# Antibody Fv variants against the transcriptional antiterminator Rof

The target was Rof, a transcriptional antiterminator from the Bacteroidota/Chlorobiota group.

Target sequence: MTDYTPIACDFHDRLESWAVRREAVEVLWRAPEAEHAARTTIEDVFAKDGADWVRLGTGETVRADALVSVGGVPLAKAC

Starting Fv, numbered sequentially along each chain: VH: EVQLVQSGAEVKKPGASVKVSCKASGYTLTDYAIHWVRQAPGQGLEWIGGINLKYESLIYRRKFQGRVTMTADTSTSTVYMELSSLRSEDTAVYYCAREENGGLDYWGQGTLVTVSS VL: DVQVTQSPSSLSASVGDRVTITCRSSQSNEPYLGEPVISWYLHKPGKAPQLLIYEATNRASGVPDRFSGSGSGTDFTLTISSLQPEDFATYYCMQNQQGNLTFGQGTKVEIK

Predicted complex (target, then binder):
């Protein structure tokens, strides 16, 4: 699974803003055979191996392009 | 002692919905995830999804996405699984089970759901 | 997609036999799901499944020491060192990747 799709700069900025505020938000993301939802915090936003990642208050780490929406804001991908 | 007690058997027609309850006792419901697993006649065990009340998190297997809803009532220590748009292939015994250490350590007794015209 | 394959699908054995069941897990190519965690279950008709082994090798509380789990990576084994009359059942392995559960197809252990 090497096909990372970069996210839009504005969406990345939103992720970092949520991480600073530490407020619980609704996070929806996808996995190979399941859809996930949680109301949790964004604990960290970081880059690794050419991709952006989000660590959630649930302890889960999600690659940014697997996100469906955060805080009601749909994922925005880079063009 | 940890116990998961499920609601009784159901008979439904195609297109209907069913809501199965799973009452937990002997532990704090919000400390563990509860998963739903079913077994159709002559088939193996099949995972449906899970709910973790500590993180208000839900996971639905994609096969059931759009037809399954999992909820909880913490005041009664009960979790629910509702399956809609029932088909004959949804006939199965439905189990709730608690997750600890990556495994399902306590299971409900099972609820037979029969979907027939 | 994620698949978990058990071998054999069924077997016939006598009381006292050593029984070995294998489980091959399919690891996700998505690194954020982490390493899979394997557990083993016993299931008899009309009863709820019973956890035997968690985290690949740890015996669950109250499970007899004739049951053992081993393996790592993608290949895992449940061993029953000396089969007892109550052990004739269907056995399942299950893969857990951060709350995403996948059962193997099951192995029916029948009396010879």
């Amino acid at each position: 699974m090497t096909d990372y799709t970069p996210i839009a700069c504005d969406f990345h900025d939103r992720l970092e803003s949520w991480a600073v505020r530490r407020e619980a938000v609704e996070v929806l993301w996808r996995a190979p055979e399941a859809e996930h939802a949680a109301r949790t915090t964004i604990e960290d936003v970081f880059a690794k191996d050419g991709a952006d990642w989000v660590r959630l208050g649930t302890g889960e780490t999600v690659r940014a392009d697997a996100l469906v929406s955060v805080g009601g804001v749909p994922l925005a991908k880079a063009c | 002692e940890v116990q998961l007690v499920q609601s009784g058997a159901e008979v439904k027609k195609p297109g209907a919905s069913v809501k199965v309850s799973c009452k937990a006792s002997g532990y704090t419901l919000t400390d563990y995830a509860i998963h739903w697993v079913r077994q159709a006649p002559g088939q193996g065990l099949e995972w449906i999804g899970g709910i973790n009340l500590k993180y208000e998190s839900l996971i639905y297997r994609r096969k059931f996405q759009g037809r399954v809803t999992m909820t909880a009532d913490t005041s009664t220590s009960t979790v629910y699984m509702e399956l809609s748009s029932l088909r004959s292939e949804d006939t199965a015994v439905y189990y709730c089970a608690r997750e600890e250490n990556g495994g399902l350590d306590y299971w409900g007794q099972g609820t037979l759901v029969t979907v027939s015209s | 997609d994620v698949q978990v394959t058990q071998s054999p699908s069924s077997l016939s054995a006598s009381v006292g036999d050593r029984v070995t069941i294998t489980c091959r897990s399919s690891q996700s190519n998505e690194p954020y799901l982490g390493e899979p965690v394997i557990s083993w279950y016993l299931h008899k008709p009309g009863k709820a499944p019973q956890l035997l082994i968690y985290e690949a090798t740890n015996r669950a509380s109250g499970v007899p020491d004739r049951f053992s789990g081993s393996g790592s990576g993608t290949d895992f084994t449940l061993t029953i060192s000396s089969l007892q009359p109550e052990d004739f059942a269907t056995y399942y392995c299950m893969q857990n990747q951060q709350g995403n559960l996948t059962f193997g197809q099951g192995t029916k252990v029948e009396i010879k």

All structures and binding outcomes here were computed predictions, not measurements.

## CDR-H2 and the CDR-L3 edge

Round 1 introduced heavy S57A in CDR-H2, where the serine had rested against target A38. The variant ranked higher than the start and was carried forward. Alanine kept that contact, while heavy Y55 gained a backbone hydrogen bond with target R39 and light L33 reached target F46. A small nonpolar side chain probably suited the target's methyl group better than a hydroxyl did.

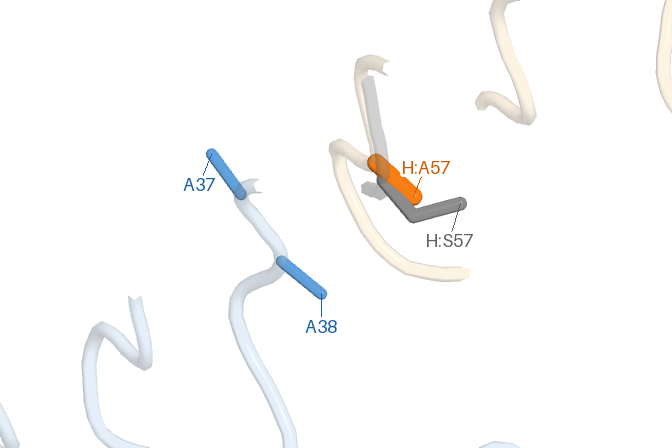
Heavy S57A beside target A37 and A38, with the old side chain gray, the new one orange and target residues blue. The close-ups each come from a single predicted structure, whose polar contacts are dashed; only those that persist from model to model count as bonds in the text.

Round 2 paired heavy I34V, at a CDR-H1 position with no steady target contact, with light Q98F in CDR-L3. The glutamine had touched target E60 and hydrogen-bonded to the backbone of target T61. The modelled interface improved, and both mutations were kept. Phenylalanine stayed against target E60 without the hydrogen bond, and light Y32 also met that glutamate. Added packing may have helped, but neither mutation was tested alone.

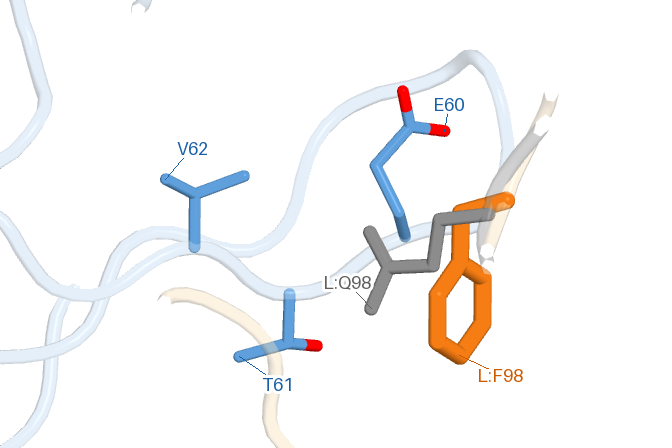
Light Q98F with target E60, T61 and V62.

## CDR-L1 and its partners around target T61 to R63

Round 3 combined light P31G and N100V. The CDR-L1 proline had nestled against target A31, V62 and A66 and shared a backbone hydrogen bond with target R63, while the CDR-L3 asparagine only grazed target residues 31 to 34. The pair was predicted to be severely damaging and was dropped. The Fv could not be placed reliably, leaving no new contacts to interpret. Glycine may have loosened a loop that proline had held in shape.

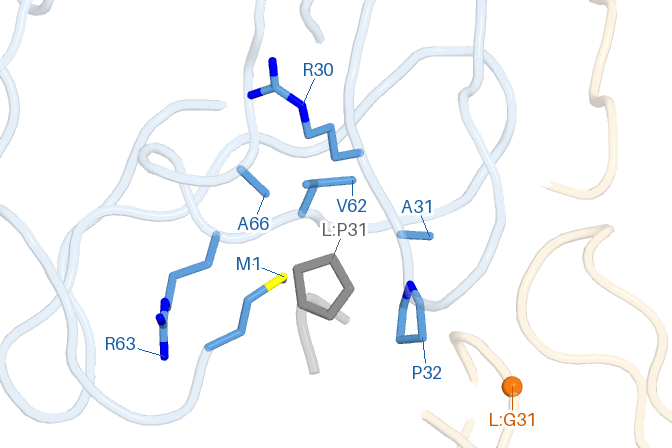
Light P31G laid onto the earlier design's pose, near target A31, V62, R63 and A66.

Round 4 tried heavy N52K with light P31Y and F98G. The CDR-H2 asparagine had no lasting contact, the proline sat as just described, and the phenylalanine leaned on target E60. This variant was expected to be a stronger binder and became the best design so far. Tyrosine kept the backbone bond to target R63 and lay against target P32 and A66, while the lysine and glycine made little or no contact. New hydrogen bonds from heavy Y55 to target G57 and light N100 to target H36 may have outweighed those lost by heavy R62.

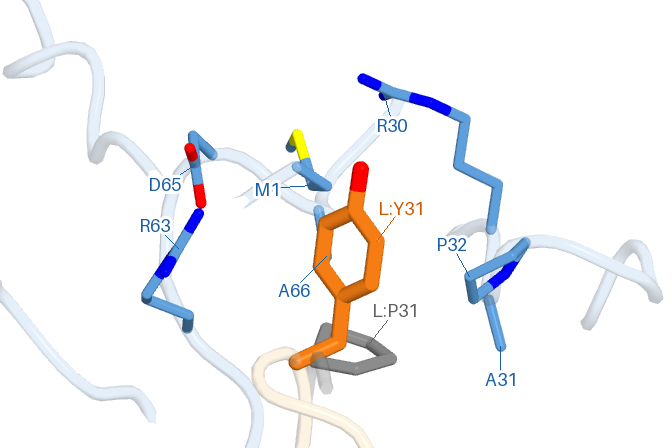
Light P31Y near target P32, R63 and A66.

Round 5 made light L33P and N100V. The leucine had lain across target F46, K48, W53 and T61, pairing backbones with the threonine, and the asparagine had hydrogen-bonded to target H36. The modelled interface deteriorated sharply. Proline merely brushed target T61, and valine could not supply the bond to the histidine. Either loss could have contributed.

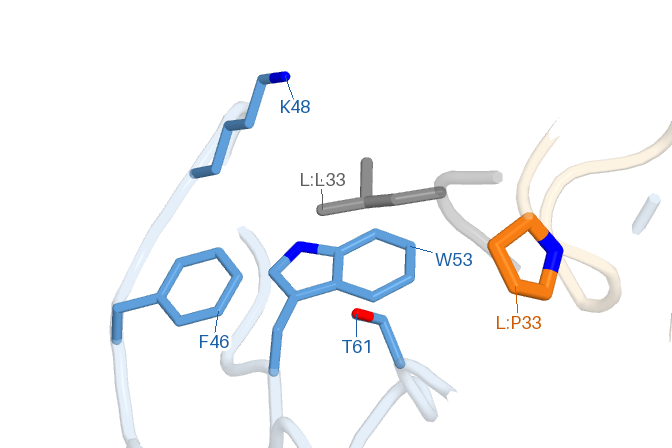
Light L33P, from the double mutant, with target F46, K48, W53 and T61.

Round 6 tested light L33P alone, replacing the same leucine on the patch around target F46 and W53. It ranked far lower than the best design so far, showing that this mutation sufficed for a large predicted loss. Only packing against target T61 remained at this position. Proline has no amide hydrogen to donate, which probably broke the backbone pairing, and neighbouring light Y31 also lost its bond to target R63.

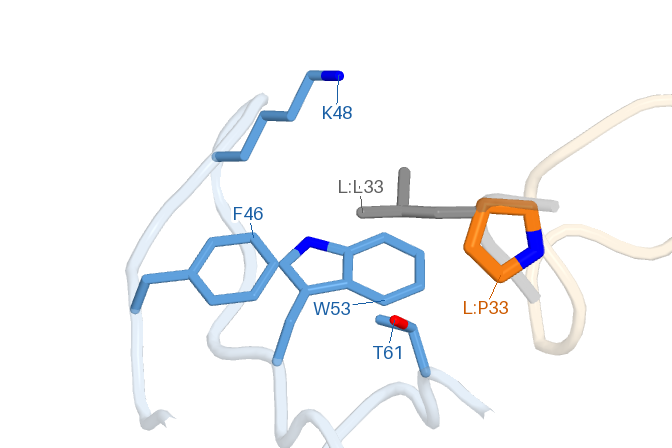
Light L33P alone, with target F46, K48, W53 and T61.

Round 7 applied light Y31P and G34D to the round 4 design. The tyrosine had touched target P32 and A66 and bonded to the target R63 backbone, whereas the glycine had no regular partner. The combination was predicted to be advantageous and was carried forward. Proline preserved those contacts and added target A31 and V62, aspartate hydrogen-bonded to the target T61 backbone, and heavy R62 regained its bonds to target A31 and A34. Together, the mutations plausibly stiffened and anchored CDR-L1.

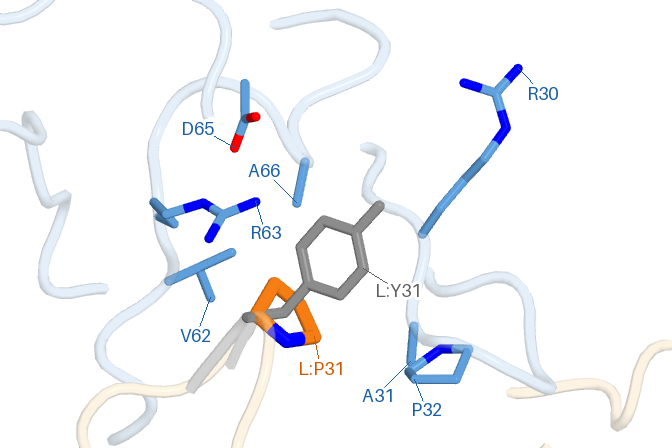
Light Y31P among target A31, P32, V62, R63 and A66.

## The CDR-H2 strand together with CDR-L1

Round 8 brought heavy L58I and light D34Y. The leucine had paired backbones with target A37, and the aspartate had bonded to target T61. The change was expected to reduce affinity greatly. Isoleucine maintained the pairing, but tyrosine traded the hydrogen bond for packing against target E60, and heavy R62 lost its salt bridge to target E35. These missing polar links offered a likely explanation, although the mutations were not separated.

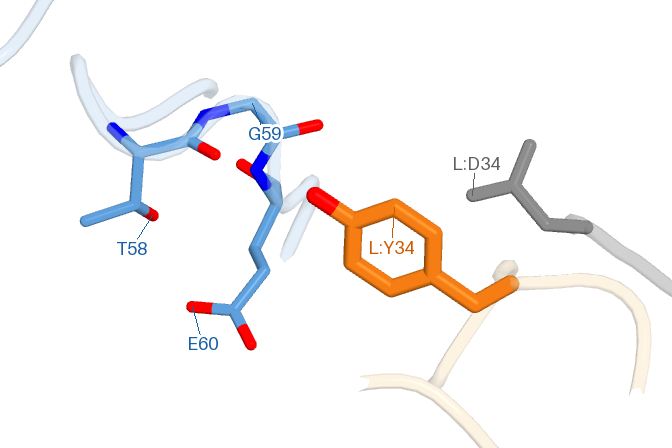
Light D34Y near target T58, G59 and E60, with the old binder laid onto the new pose.

Round 9 combined heavy Y55F and I59V with light D34L. The tyrosine had touched target T58 and bonded to the target R39 backbone, the isoleucine had met target H36, and the aspartate had held target T61. The variant ranked lower. Both heavy positions retained their contacts, with phenylalanine adding target G57, but light L34 found no steady partner. Loss of the aspartate's hydrogen bond was again a plausible cause.

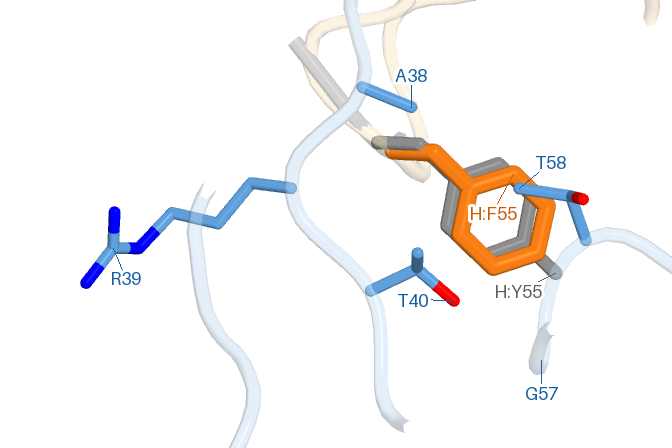
Heavy Y55F beside target R39, G57 and T58.

Round 10 introduced heavy A57I with light E30S and P31A. The alanine had faced target A38, the glutamate had formed a salt bridge with target R63, and the proline had fitted among target A31, P32, V62 and A66. A much weaker binder was predicted. Isoleucine shifted to target T58, serine turned to target M1 and T2, and light A31 kept only the backbone bond. Heavy R62 also lost hydrogen bonds and its salt bridge, suggesting disruption across both chains.

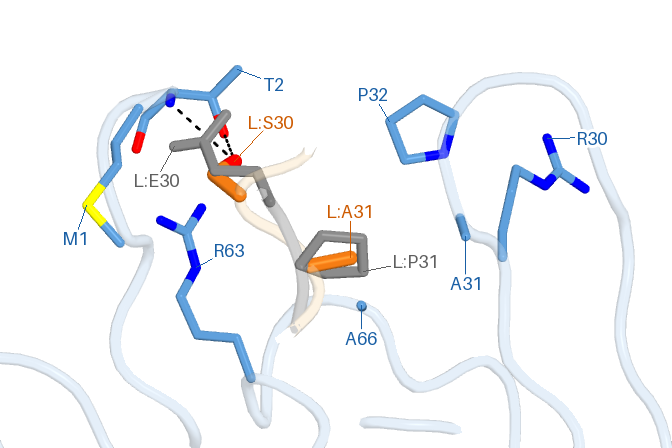
Light P31A and E30S with target M1, T2, P32, R63 and A66.

## The light-chain loops and their neighbours

Round 11 tested light T57S and G98F. The CDR-L2 threonine had no consistent contact, and the glycine only skimmed target H36 and E60. The pair was predicted to be tolerated, with no clear gain, so the round 7 design stayed. Phenylalanine settled against target E60, but heavy W47, Y60 and R62 lost contacts with target A34 or E35, perhaps cancelling any benefit.

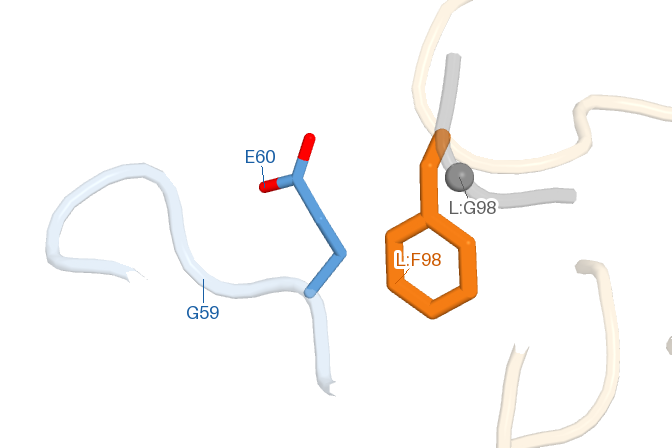
Light G98F next to target G59 and E60.

Round 12 paired light L33I with N100V. The leucine had covered target F46, K48, W53 and T61, and the asparagine had bonded to target H36. The modelled interface deteriorated. Isoleucine kept the backbone bond and most of the packing but missed target K48, while valine lay against target A34. Light Y32 also lost its hydrogen bond to target W29, so a thinner polar network may have been responsible.

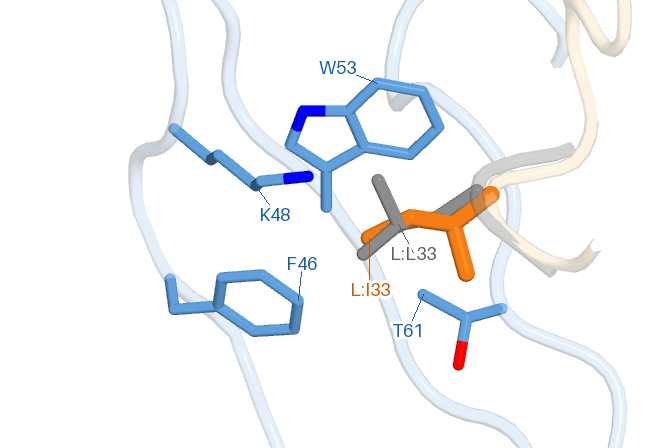
Light L33I with target F46, K48, W53 and T61.

Round 13 made light Y32F and N100T. The tyrosine had hydrogen-bonded to target W29 and H36 while touching target A31, E60 and V62, and the asparagine had bonded to the same histidine. These mutations were expected to reduce affinity. Threonine preserved its hydrogen bond, whereas phenylalanine kept the packing but neither bond. This pointed to the tyrosine hydroxyl, without isolating it.

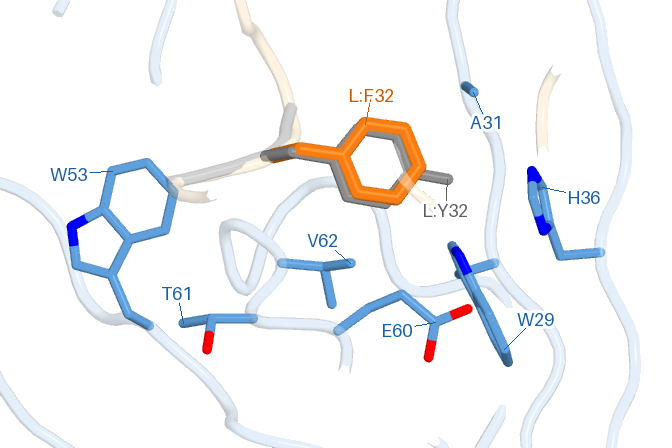
Light Y32F among target W29, A31, H36, E60 and V62.

Round 14 tried light L33D alone, replacing the leucine that spanned target F46, K48, W53 and T61. It ranked about level with the best design so far and was not adopted. Aspartate lost target F46 but gained a salt bridge with target K48 and kept the backbone bond to target T61. Set beside the proline result, this suggested that backbone pairing mattered more here than hydrophobicity, with the charge pair offsetting lost packing.

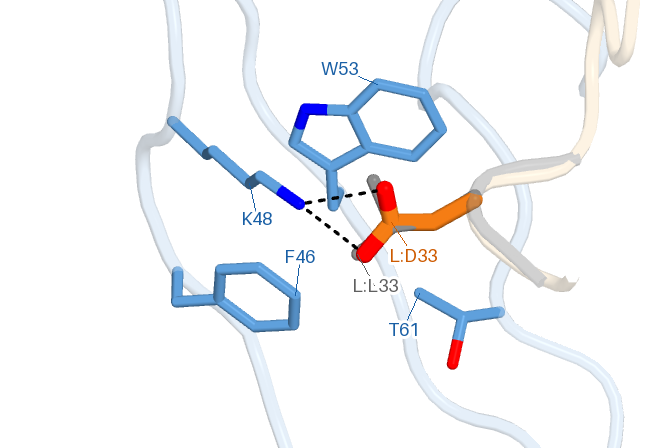
Light L33D with target F46, K48, W53 and T61.

Round 15 combined heavy E56Y with light E30M and P31D. The heavy glutamate had touched target R39, the light glutamate had paired with target R63, and the proline had sat among target A31, P32, V62 and A66. The set was predicted to be damaging. Tyrosine stayed on target R39, and methionine moved to target M1. Aspartate took over the salt bridge but gave up most of proline's packing and approached the like charge of target D65, probably a poor exchange.

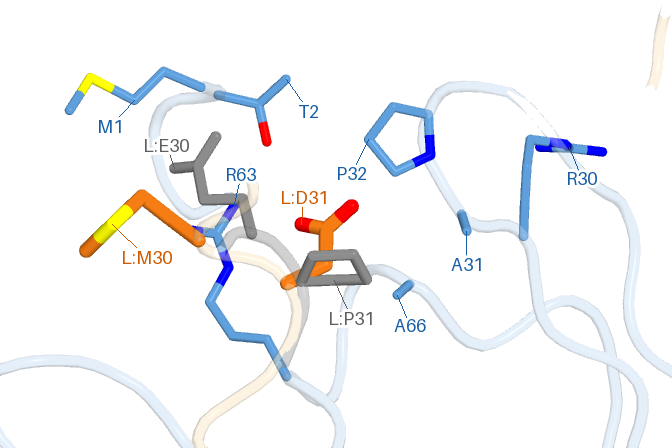
Light P31D and E30M near target M1, P32, R63 and A66.

## The whole interface

The round 7 design was the best overall, ranking far higher than the start with a confidently predicted interface. It carried heavy I34V, N52K and S57A, and light G34D and Q98G.

Final sequence: VH: EVQLVQSGAEVKKPGASVKVSCKASGYTLTDYAVHWVRQAPGQGLEWIGGIKLKYEALIYRRKFQGRVTMTADTSTSTVYMELSSLRSEDTAVYYCAREENGGLDYWGQGTLVTVSS VL: DVQVTQSPSSLSASVGDRVTITCRSSQSNEPYLDEPVISWYLHKPGKAPQLLIYEATNRASGVPDRFSGSGSGTDFTLTISSLQPEDFATYYCMQNQGGNLTFGQGTKVEIK

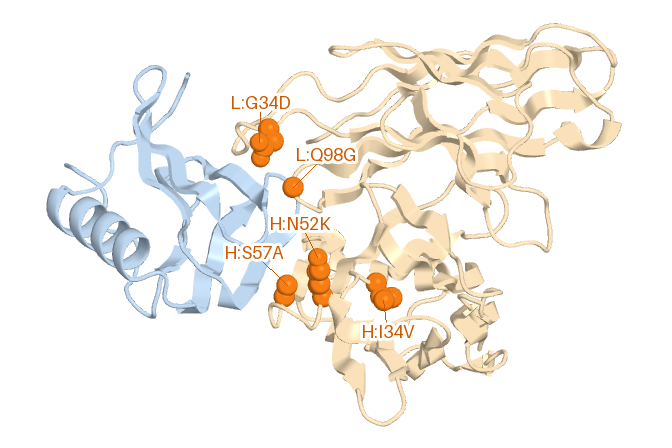
The final complex, with the target pale blue, the binder pale orange and side chains that differ from the start as orange spheres.

The predictions favored a binder that paired backbones with Rof in two places. On the heavy chain, Y55, L58 and Y60 ran along target R39, A37 and E35, with alanine preferred to serine at heavy 57. Framework residue heavy R62, never mutated, gripped the backbone of target residues 31 to 34 and formed a salt bridge with target E35.

On the light chain, positions 31 and 33 paired with target R63 and T61. The favored loop had glutamate at light 30 for target R63, proline at light 31 for nonpolar packing, tyrosine at light 32 for target W29 and H36, and aspartate at light 34 for the target T61 backbone. Light 33 accepted leucine or aspartate, light 98 accommodated glycine or phenylalanine, and asparagine at light 100 supplied a bond to target H36.

The clearest thing to avoid was proline at light 33. The predictions also disfavored variants with glycine, alanine or aspartate at light 31, phenylalanine at light 32, tyrosine or leucine at light 34, or valine or threonine at light 100, though each was seen only alongside other mutations.